Designing a minibinder against a MarR family regulator

A tyrosine offers its broad aromatic ring at one side of this site on a DNA-binding MarR family transcriptional regulator. The site also includes a leucine on a strand and a helical stretch in which alanines lie between glutamates.

Target sequence: MTDLPAFDLEGYLPYRFTVIAAELSDGLARQYRDRFGISIAEWRVLVNVGYGESPALRDIERRVRLEKSKVSRAASRLEAKGYLRKEVDAHDRRLLRLTLTEAGAALLARLIPIAEAYQAELVGRLGPEATLLHAALDRLSPRG

Starting minibinder, 73 residues: SEIRRLLREAFRLASRAGHSRIFIRAWVRVAQYLENGGPPEPRERARREARRVVEENPDKPYARIFREILKLL

Co-folded model of the target and the binder:
């Protein structure tokens, strides 16, 4: 009789990170949805457009590590809400550049304190081990 | 308020070339000060980021605006 091999799925780090990332993302997503009608994908696009210099849509797709169609749809919804503009790049007509409107920057100014408070809450739950966690994550995925 | 008018003007100046990371950080912190300016922390953050624009991007047209904002913070 052939049984499946033993495998510790709950200890398997790629799976564990997927679950934890979804849980942490949900914690922030609820606050943004309830107060601003903004999805987590829209938040990630907005913050990346704000802190980039008119990034191309494909640059944002690389940074946010979401499905490209989800990023594209989030950018279109933000444009429809008046929070950003999409413009064809003057030098490469295949590129679509994103810029914030003033309304988008004002929204970002209101969203960031919520993300900062959420981060502070998470750091508080981790206590002294927050620094160790960052070091461990940096070994797995170095930051700039 | 006068700072709100200056923020709007700074954004218009920055929009033609796209926004730098330093510009957005400063703009956002000044905007947050306007909404939550009772405690000293938002004001100090706004001053620090506005000063960074002036020091690191002195030639940008919006740097003049942040110099004016610093006088009012």
């Amino acid at each position: 009789m052939t049984d499946l091999p033993a495998f510790d799925l709950e200890g398997y780090l790629p799976y564990r990170f997927t679950v934890i990332a979804a849980e942490l993302s949900d914690g922030l997503a609820r606050q943004y949805r309830d107060r601003f009608g903004i999805s987590i994908a829209e938040w990630r696009v907005l913050v990346n457009v704000g802190y980039g210099e008119s990034p191309a849509l494909r640059d944002i797709e690389r940074r946010v590590r979401l499905e490209k169609s989800k990023v594209s749809r989030a950018a279109s919804r933000l444009e429809a809400k008046g929070y950003l503009r999409k413009e064809v790049d003057a030098h490469d007509r295949r590129l679509l550049r994103l810029t914030l409107t003033e309304a988008g920057a004002a929204l970002l100014a209101r969203l960031i304190p919520i993300a900062e408070a959420y981060q502070a809450e998470l750091v508080g739950r981790l206590g002294p081990e927050a620094t160790l966690l960052h070091a461990a994550l940096d070994r797995l995925s170095p930051r700039g | 308020s006068e700072i709100r008018r200056l923020l709007r003007e700074a954004f218009r100046l920055a929009s033609r070339a796209g926004h730098s990371r330093i510009f957005i950080r400063a703009w956002v912190r000044v905007a947050q000060y306007l909404e939550n300016g009772g405690p000293p922390e938002p004001r100090e953050r706004a001053r620090r980021e506005a000063r960074r624009v002036v020091e690191e991007n002195p030639d940008k047209p919006y740097a003049r605006i942040f110099r004016e904002i610093l006088k009012l913070l």

All structures and binding effects described here are computed, not measured.

At the start, the binder's helix 1 meets the target around Leu100 and Glu102, while helix 2 spans target Tyr51 and the helical stretch from Glu102 to Glu116. Mutations are always in the binder, and each mutant is compared with the parent sequence, the best design so far.

1. F11Y is predicted to impair binding. Phe11 in binder helix 1 rests against target Leu100, Thr101, Glu102 and Ala105. The mutant has no reliable bound model, suggesting that this background accommodates the added hydroxyl poorly.

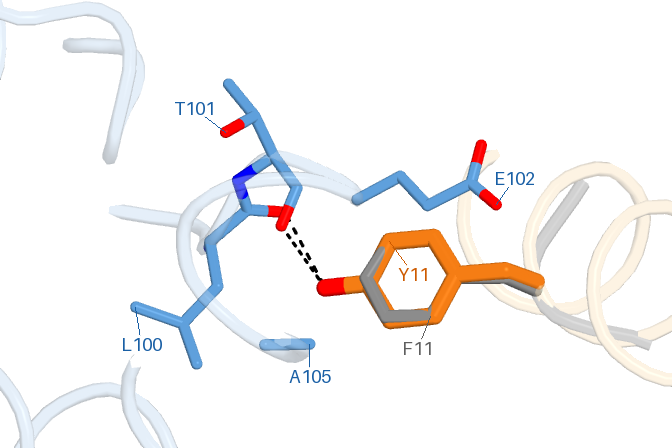
F11Y with target Leu100, Thr101, Glu102 and Ala105, showing the old side chain in gray, the new in orange and the target's residues in blue. Each close-up shows one of several predicted models, with close polar atoms joined by dashes; a bond that most other predictions lack is treated as absent in the text.

2. E35D leaves predicted binding about the same. Glu35 in binder helix 2 only grazes target Arg110, as does the shorter aspartate, which keeps the negative charge.

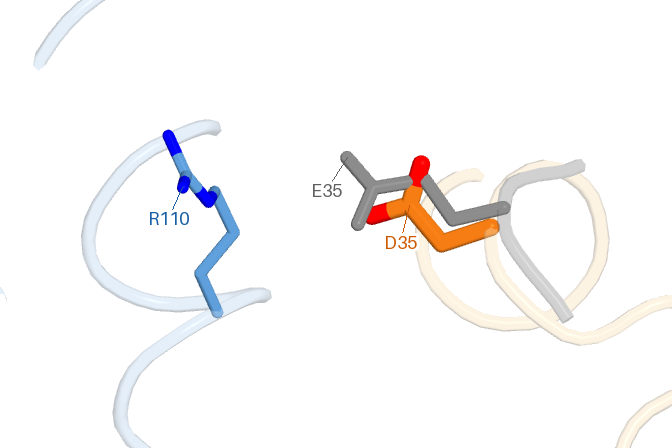
E35D beside target Arg110.

3. Together, H19I and P42L are computed to be favorable. In a binder loop, His19 lies against target Leu100, which isoleucine only brushes, and position 42 in helix 3 has no lasting target contact either way. Binder Arg45 gains a salt bridge to target Glu116, so the benefit may be indirect, but neither mutation can be credited alone. This mutant becomes the parent sequence.

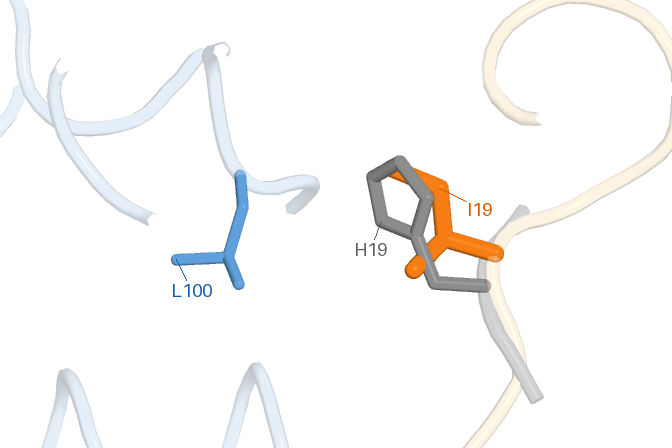
H19I beside target Leu100.

4. R21M with I24D is predicted to impair binding severely. In binder helix 2, Arg21 lies against target Tyr51 and pairs with Glu53, while Ile24 covers target Gly50, Tyr51 and Leu100. The mutant cannot be placed with confidence. Burying a carboxylate and losing a salt bridge could both contribute.

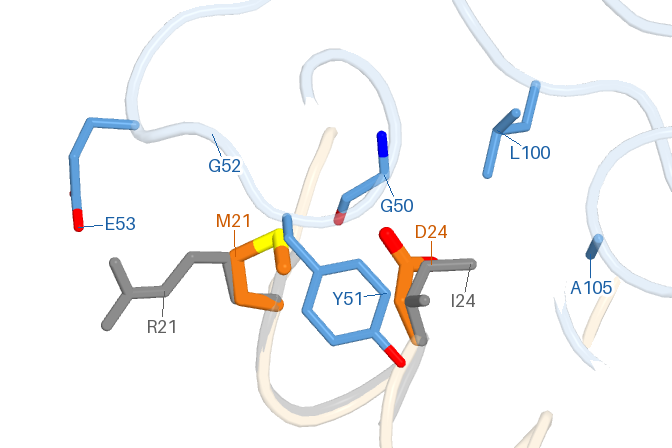
R21M and I24D overlaid on the parent's pose, near target Gly50, Tyr51, Glu53 and Leu100.

5. R45K is computed to be roughly neutral. Arg45 in binder helix 3 forms a salt bridge with target Glu116, whereas lysine hardly reaches it, so this bridge seems to contribute little.

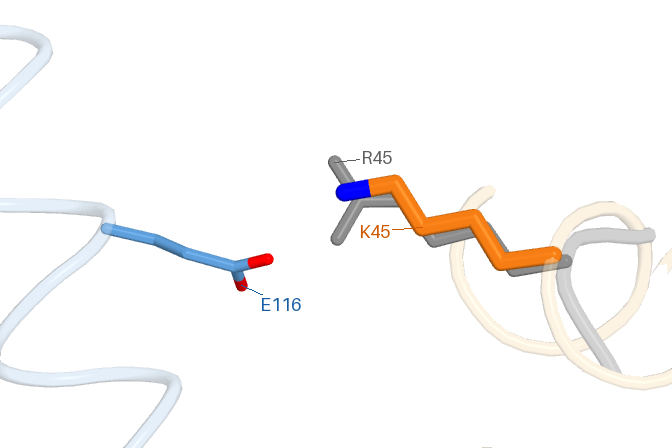
R45K beside target Glu116.

6. The combination of R21M and Q32M is computed to be unfavorable. Both helix 2 methionines preserve packing, Met21 on target Tyr51 and Met32 on target Ala109 and Pro113. However, the salt bridge to Glu53 and the hydrogen bond to the Ala109 backbone disappear. Packing apparently cannot replace these polar contacts, though the two losses are not separated.

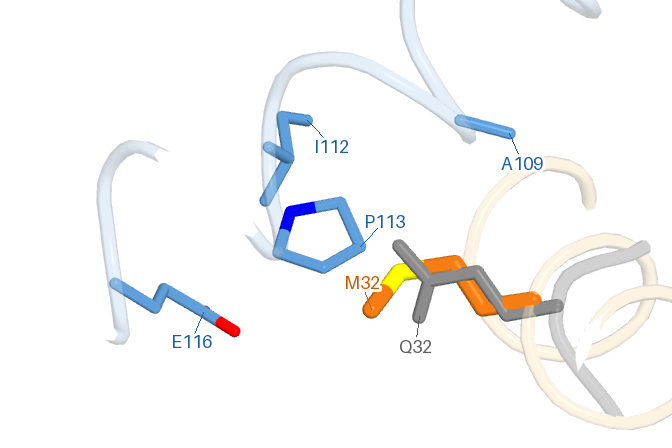
Q32M with target Ala109, Ile112, Pro113 and Glu116.

7. W27K is predicted to impair binding greatly. Trp27 in binder helix 2 spreads over target Glu102, Ala105 and Ala106, and lysine yields no dependable complex. Small alanines leave room for a broad ring, which a thin, charged chain probably cannot replace.

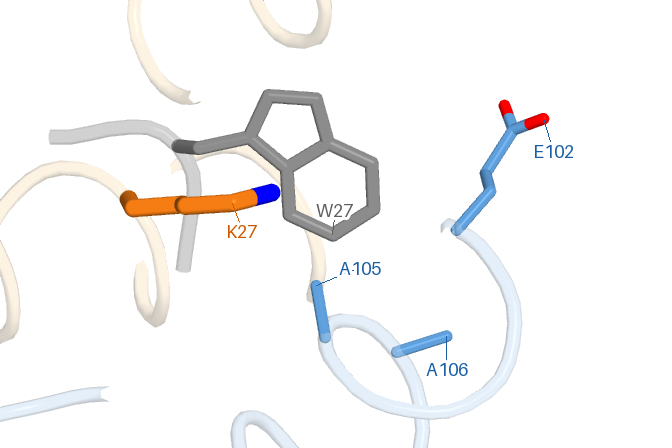
W27K with target Glu102, Ala105 and Ala106.

8. With R8K, predicted binding hardly changes. Arg8 in binder helix 1 leans on target Glu102, and lysine forms a salt bridge with it. Either long, positive side chain appears to serve, and the parent sequence keeps arginine.

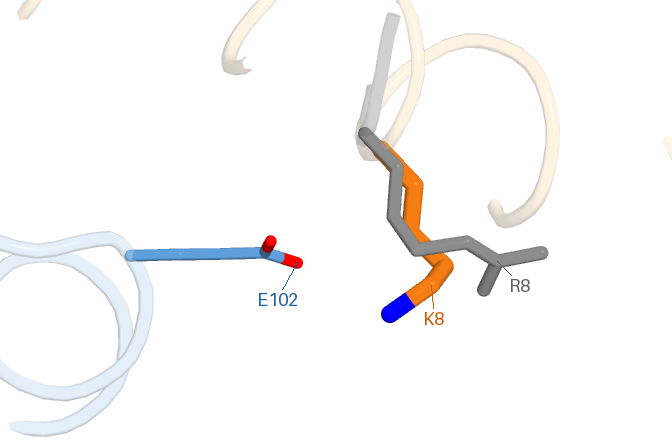
R8K beside target Glu102.

9. F11Y, S20R and A31Q jointly are predicted to improve binding. Binder Tyr11 adds hydrogen bonds to the backbone of target Leu100 and Thr101. The binder's loop residue Arg20 just reaches target Glu53, where serine had no steady contact, and Gln31 in helix 2 meets target Ala109 more fully than alanine. Binder Arg21 trades its salt bridge with Glu53 for packing and a backbone hydrogen bond, while binder Ile24 leaves Leu100. F11Y alone was unfavorable earlier, so context seems to matter. All three mutations are carried forward.

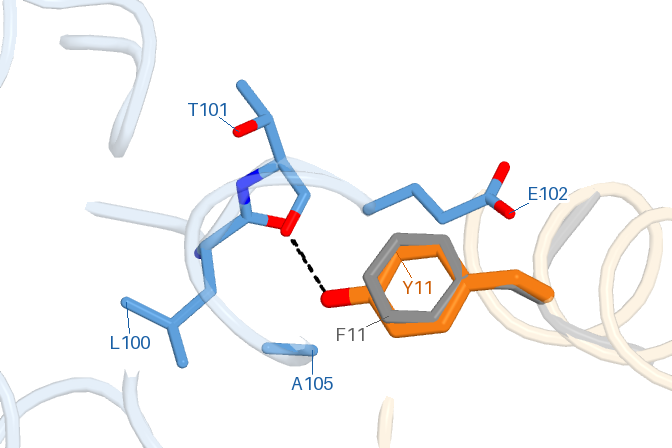
F11Y with target Leu100, Thr101, Glu102 and Ala105.

10. R25Y makes little difference to computed binding. Both side chains at this helix 2 position lie against target Tyr51, and the added ring brings no evident advantage.

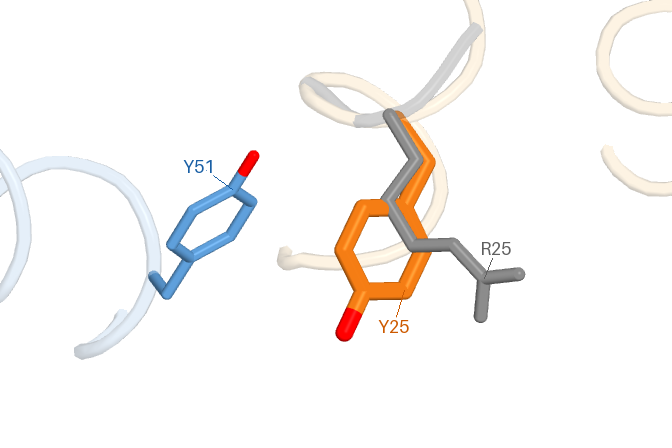
R25Y beside target Tyr51.

11. Y11I plus E35T is computed to be strongly unfavorable. In the parent sequence, Tyr11 hydrogen-bonds to the target backbone and Glu35 now pairs with target Arg110. The mutant, whose placement is uncertain, lacks both the ring and the charge, and either loss could matter.

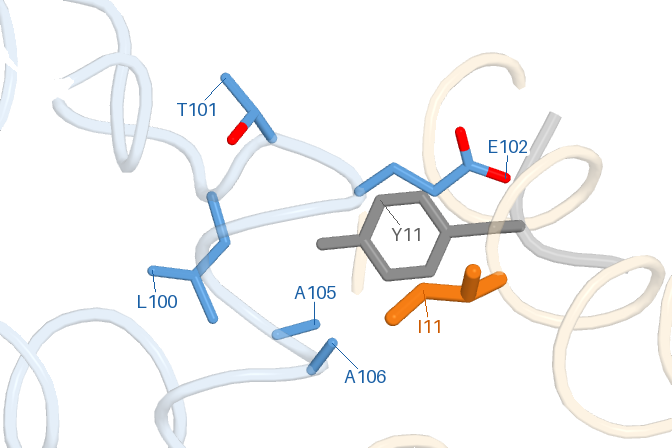
Y11I with target Leu100, Thr101, Glu102, Ala105 and Ala106.

12. I19K is predicted to impair binding sharply. Binder Ile19 only skims target Glu53, Thr99 and Leu100, yet lysine leaves no trustworthy bound model. Such light contacts do not explain the size of the effect, though a positive charge near target Arg85 may be costly.

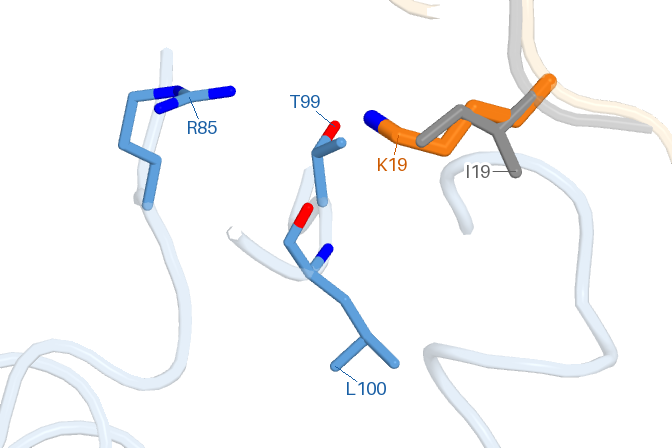
I19K overlaid on the parent's pose, with target Arg85, Thr99 and Leu100.

13. R29Q is computed to be highly unfavorable. Arg29 in binder helix 2 forms a salt bridge with target Glu116, while the shorter, neutral glutamine holds no steady contact. This bridge appears far more important than the one from binder Arg45 to the same glutamate.

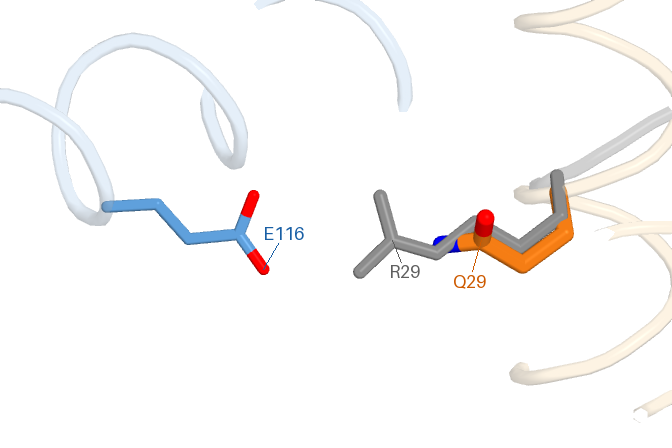
R29Q beside target Glu116.

14. The reversion Y11F leaves predicted binding essentially level. The hydrogen bonds to the target backbone go, but binder Phe11 and Ile24 both regain packing on target Leu100, perhaps in compensation. The hydroxyl is therefore unlikely to explain mutant 9 by itself. Tyr11 stays in the parent sequence.

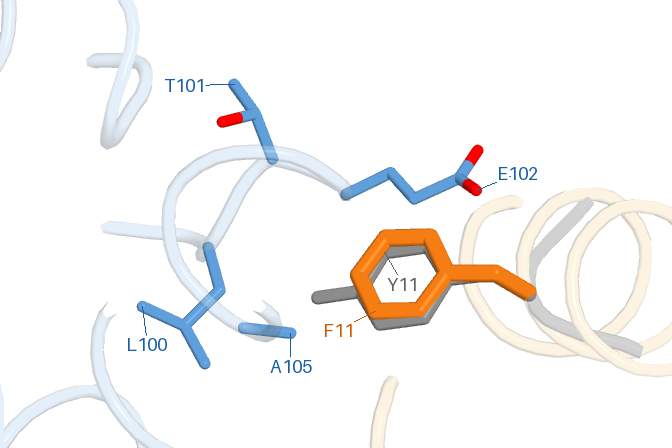
Y11F with target Leu100, Thr101, Glu102 and Ala105.

15. R25T is predicted to improve binding. Binder Arg25 rests on target Tyr51, which the smaller threonine scarcely contacts. No new interaction explains the gain, although relief of crowding would fit bulky arginine and tyrosine faring alike. Thr25 enters the parent sequence.

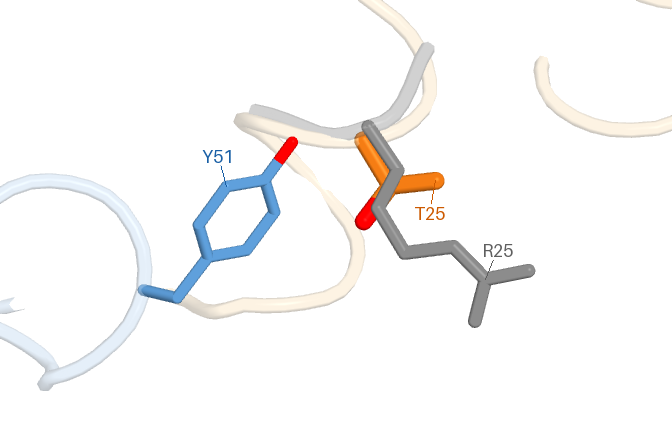
R25T beside target Tyr51.

16. For R8N, the computed effect is very unfavorable. Binder Arg8 lies against target Glu102, and with asparagine the binder finds no convincing position. Since lysine was tolerated, length, positive charge or both probably matter here.

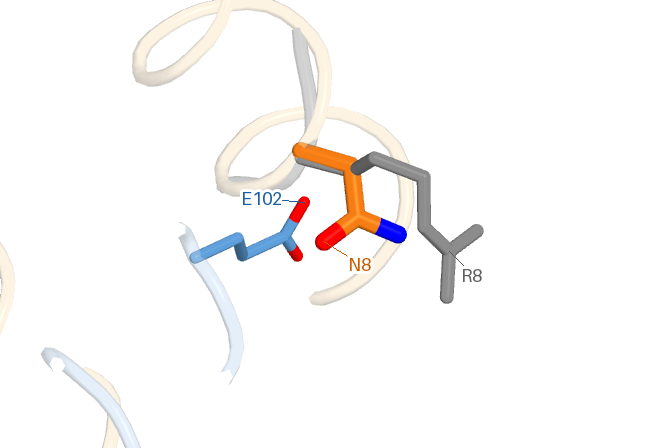
R8N overlaid on the parent's pose, beside target Glu102.

17. Q32T with G38M has no appreciable predicted effect. Binder Thr32 keeps the hydrogen bond to the backbone of target Ala109 but loses glutamine's packing, and binder Glu35 no longer rests on target Arg110. Loop position 38 has no stable target contact in either form. Taken with mutant 6, this suggests that hydrogen bonding matters more than bulk at position 32.

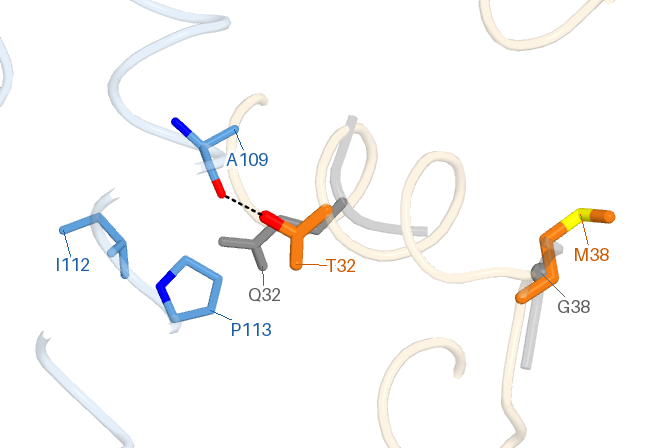
Q32T and G38M with target Ala109, Ile112 and Pro113.

18. I19T and R21H together are predicted to impair binding heavily. Binder Arg21 packs against target Tyr51 and Glu53 and makes backbone hydrogen bonds with both, while binder Ile19 sits lightly by target Leu100. No reliable complex emerges. Histidine may lack arginine's reach, but the more polar Thr19 could share responsibility.

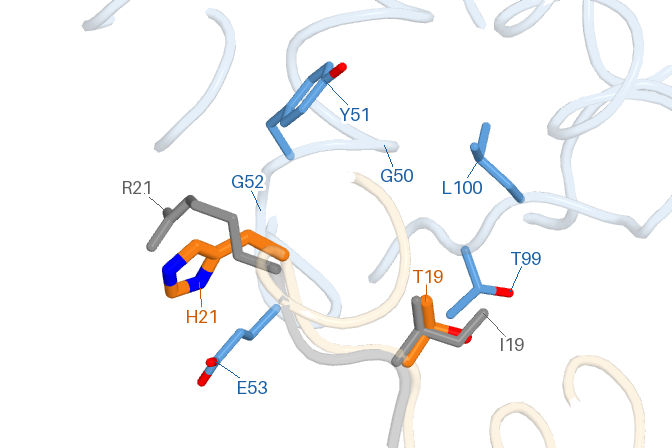
I19T and R21H near target Tyr51, Glu53, Thr99 and Leu100.

19. R45I is computed to be about neutral. Isoleucine gives up the salt bridge to target Glu116 and makes no lasting contact in its place, supporting the inference that binder Arg45 is dispensable.

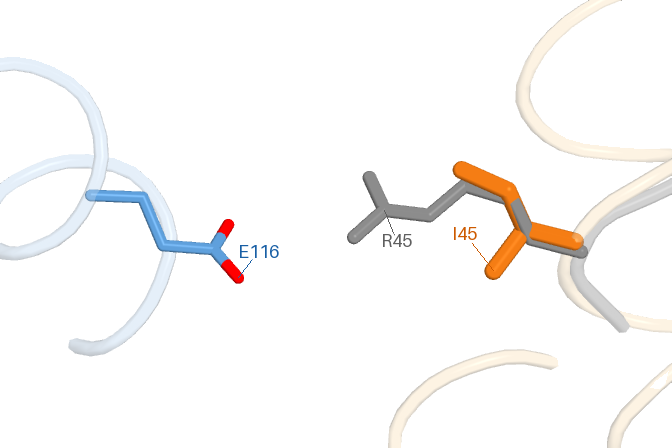
R45I beside target Glu116.

The best design is mutant 15, which carries F11Y, H19I, S20R, R25T, A31Q and P42L. It is predicted to bind far better than the starting design, and its interface is modelled with confidence.

Final sequence: SEIRRLLREAYRLASRAGIRRIFITAWVRVQQYLENGGPPELRERARREARRVVEENPDKPYARIFREILKLL

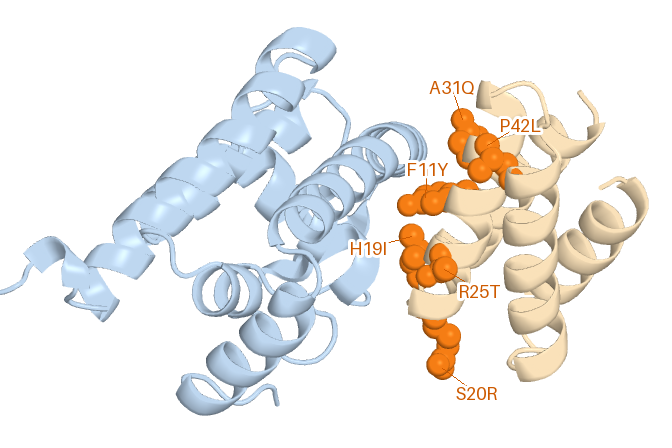
The final complex, with the target in pale blue, the binder in pale orange and side chains that differ from the start as orange spheres.

The predictions favor a binder that lays aromatic rings around target Ala105, with phenylalanine or tyrosine at position 11 (depending on background) and tryptophan at 27. They also favor long, positive side chains facing the target's glutamates: arginine or lysine at 8 for Glu102, and arginine at 29 for Glu116. Around target Tyr51, the preferred binder residues are Arg21, nonpolar Ile24 and small Thr25, while a hydrogen-bond donor at 32 suits the backbone of target Ala109. The evidence for positions 21, 24 and 32 comes only from combined mutations, as does that for Arg20 and Gln31.

Binder position 45 tolerates change. The predictions argue against lysine at 19 or 27, against shorter, neutral side chains at 8 or 29 and, less certainly, against an acid at 24 or loss of the ring at 11.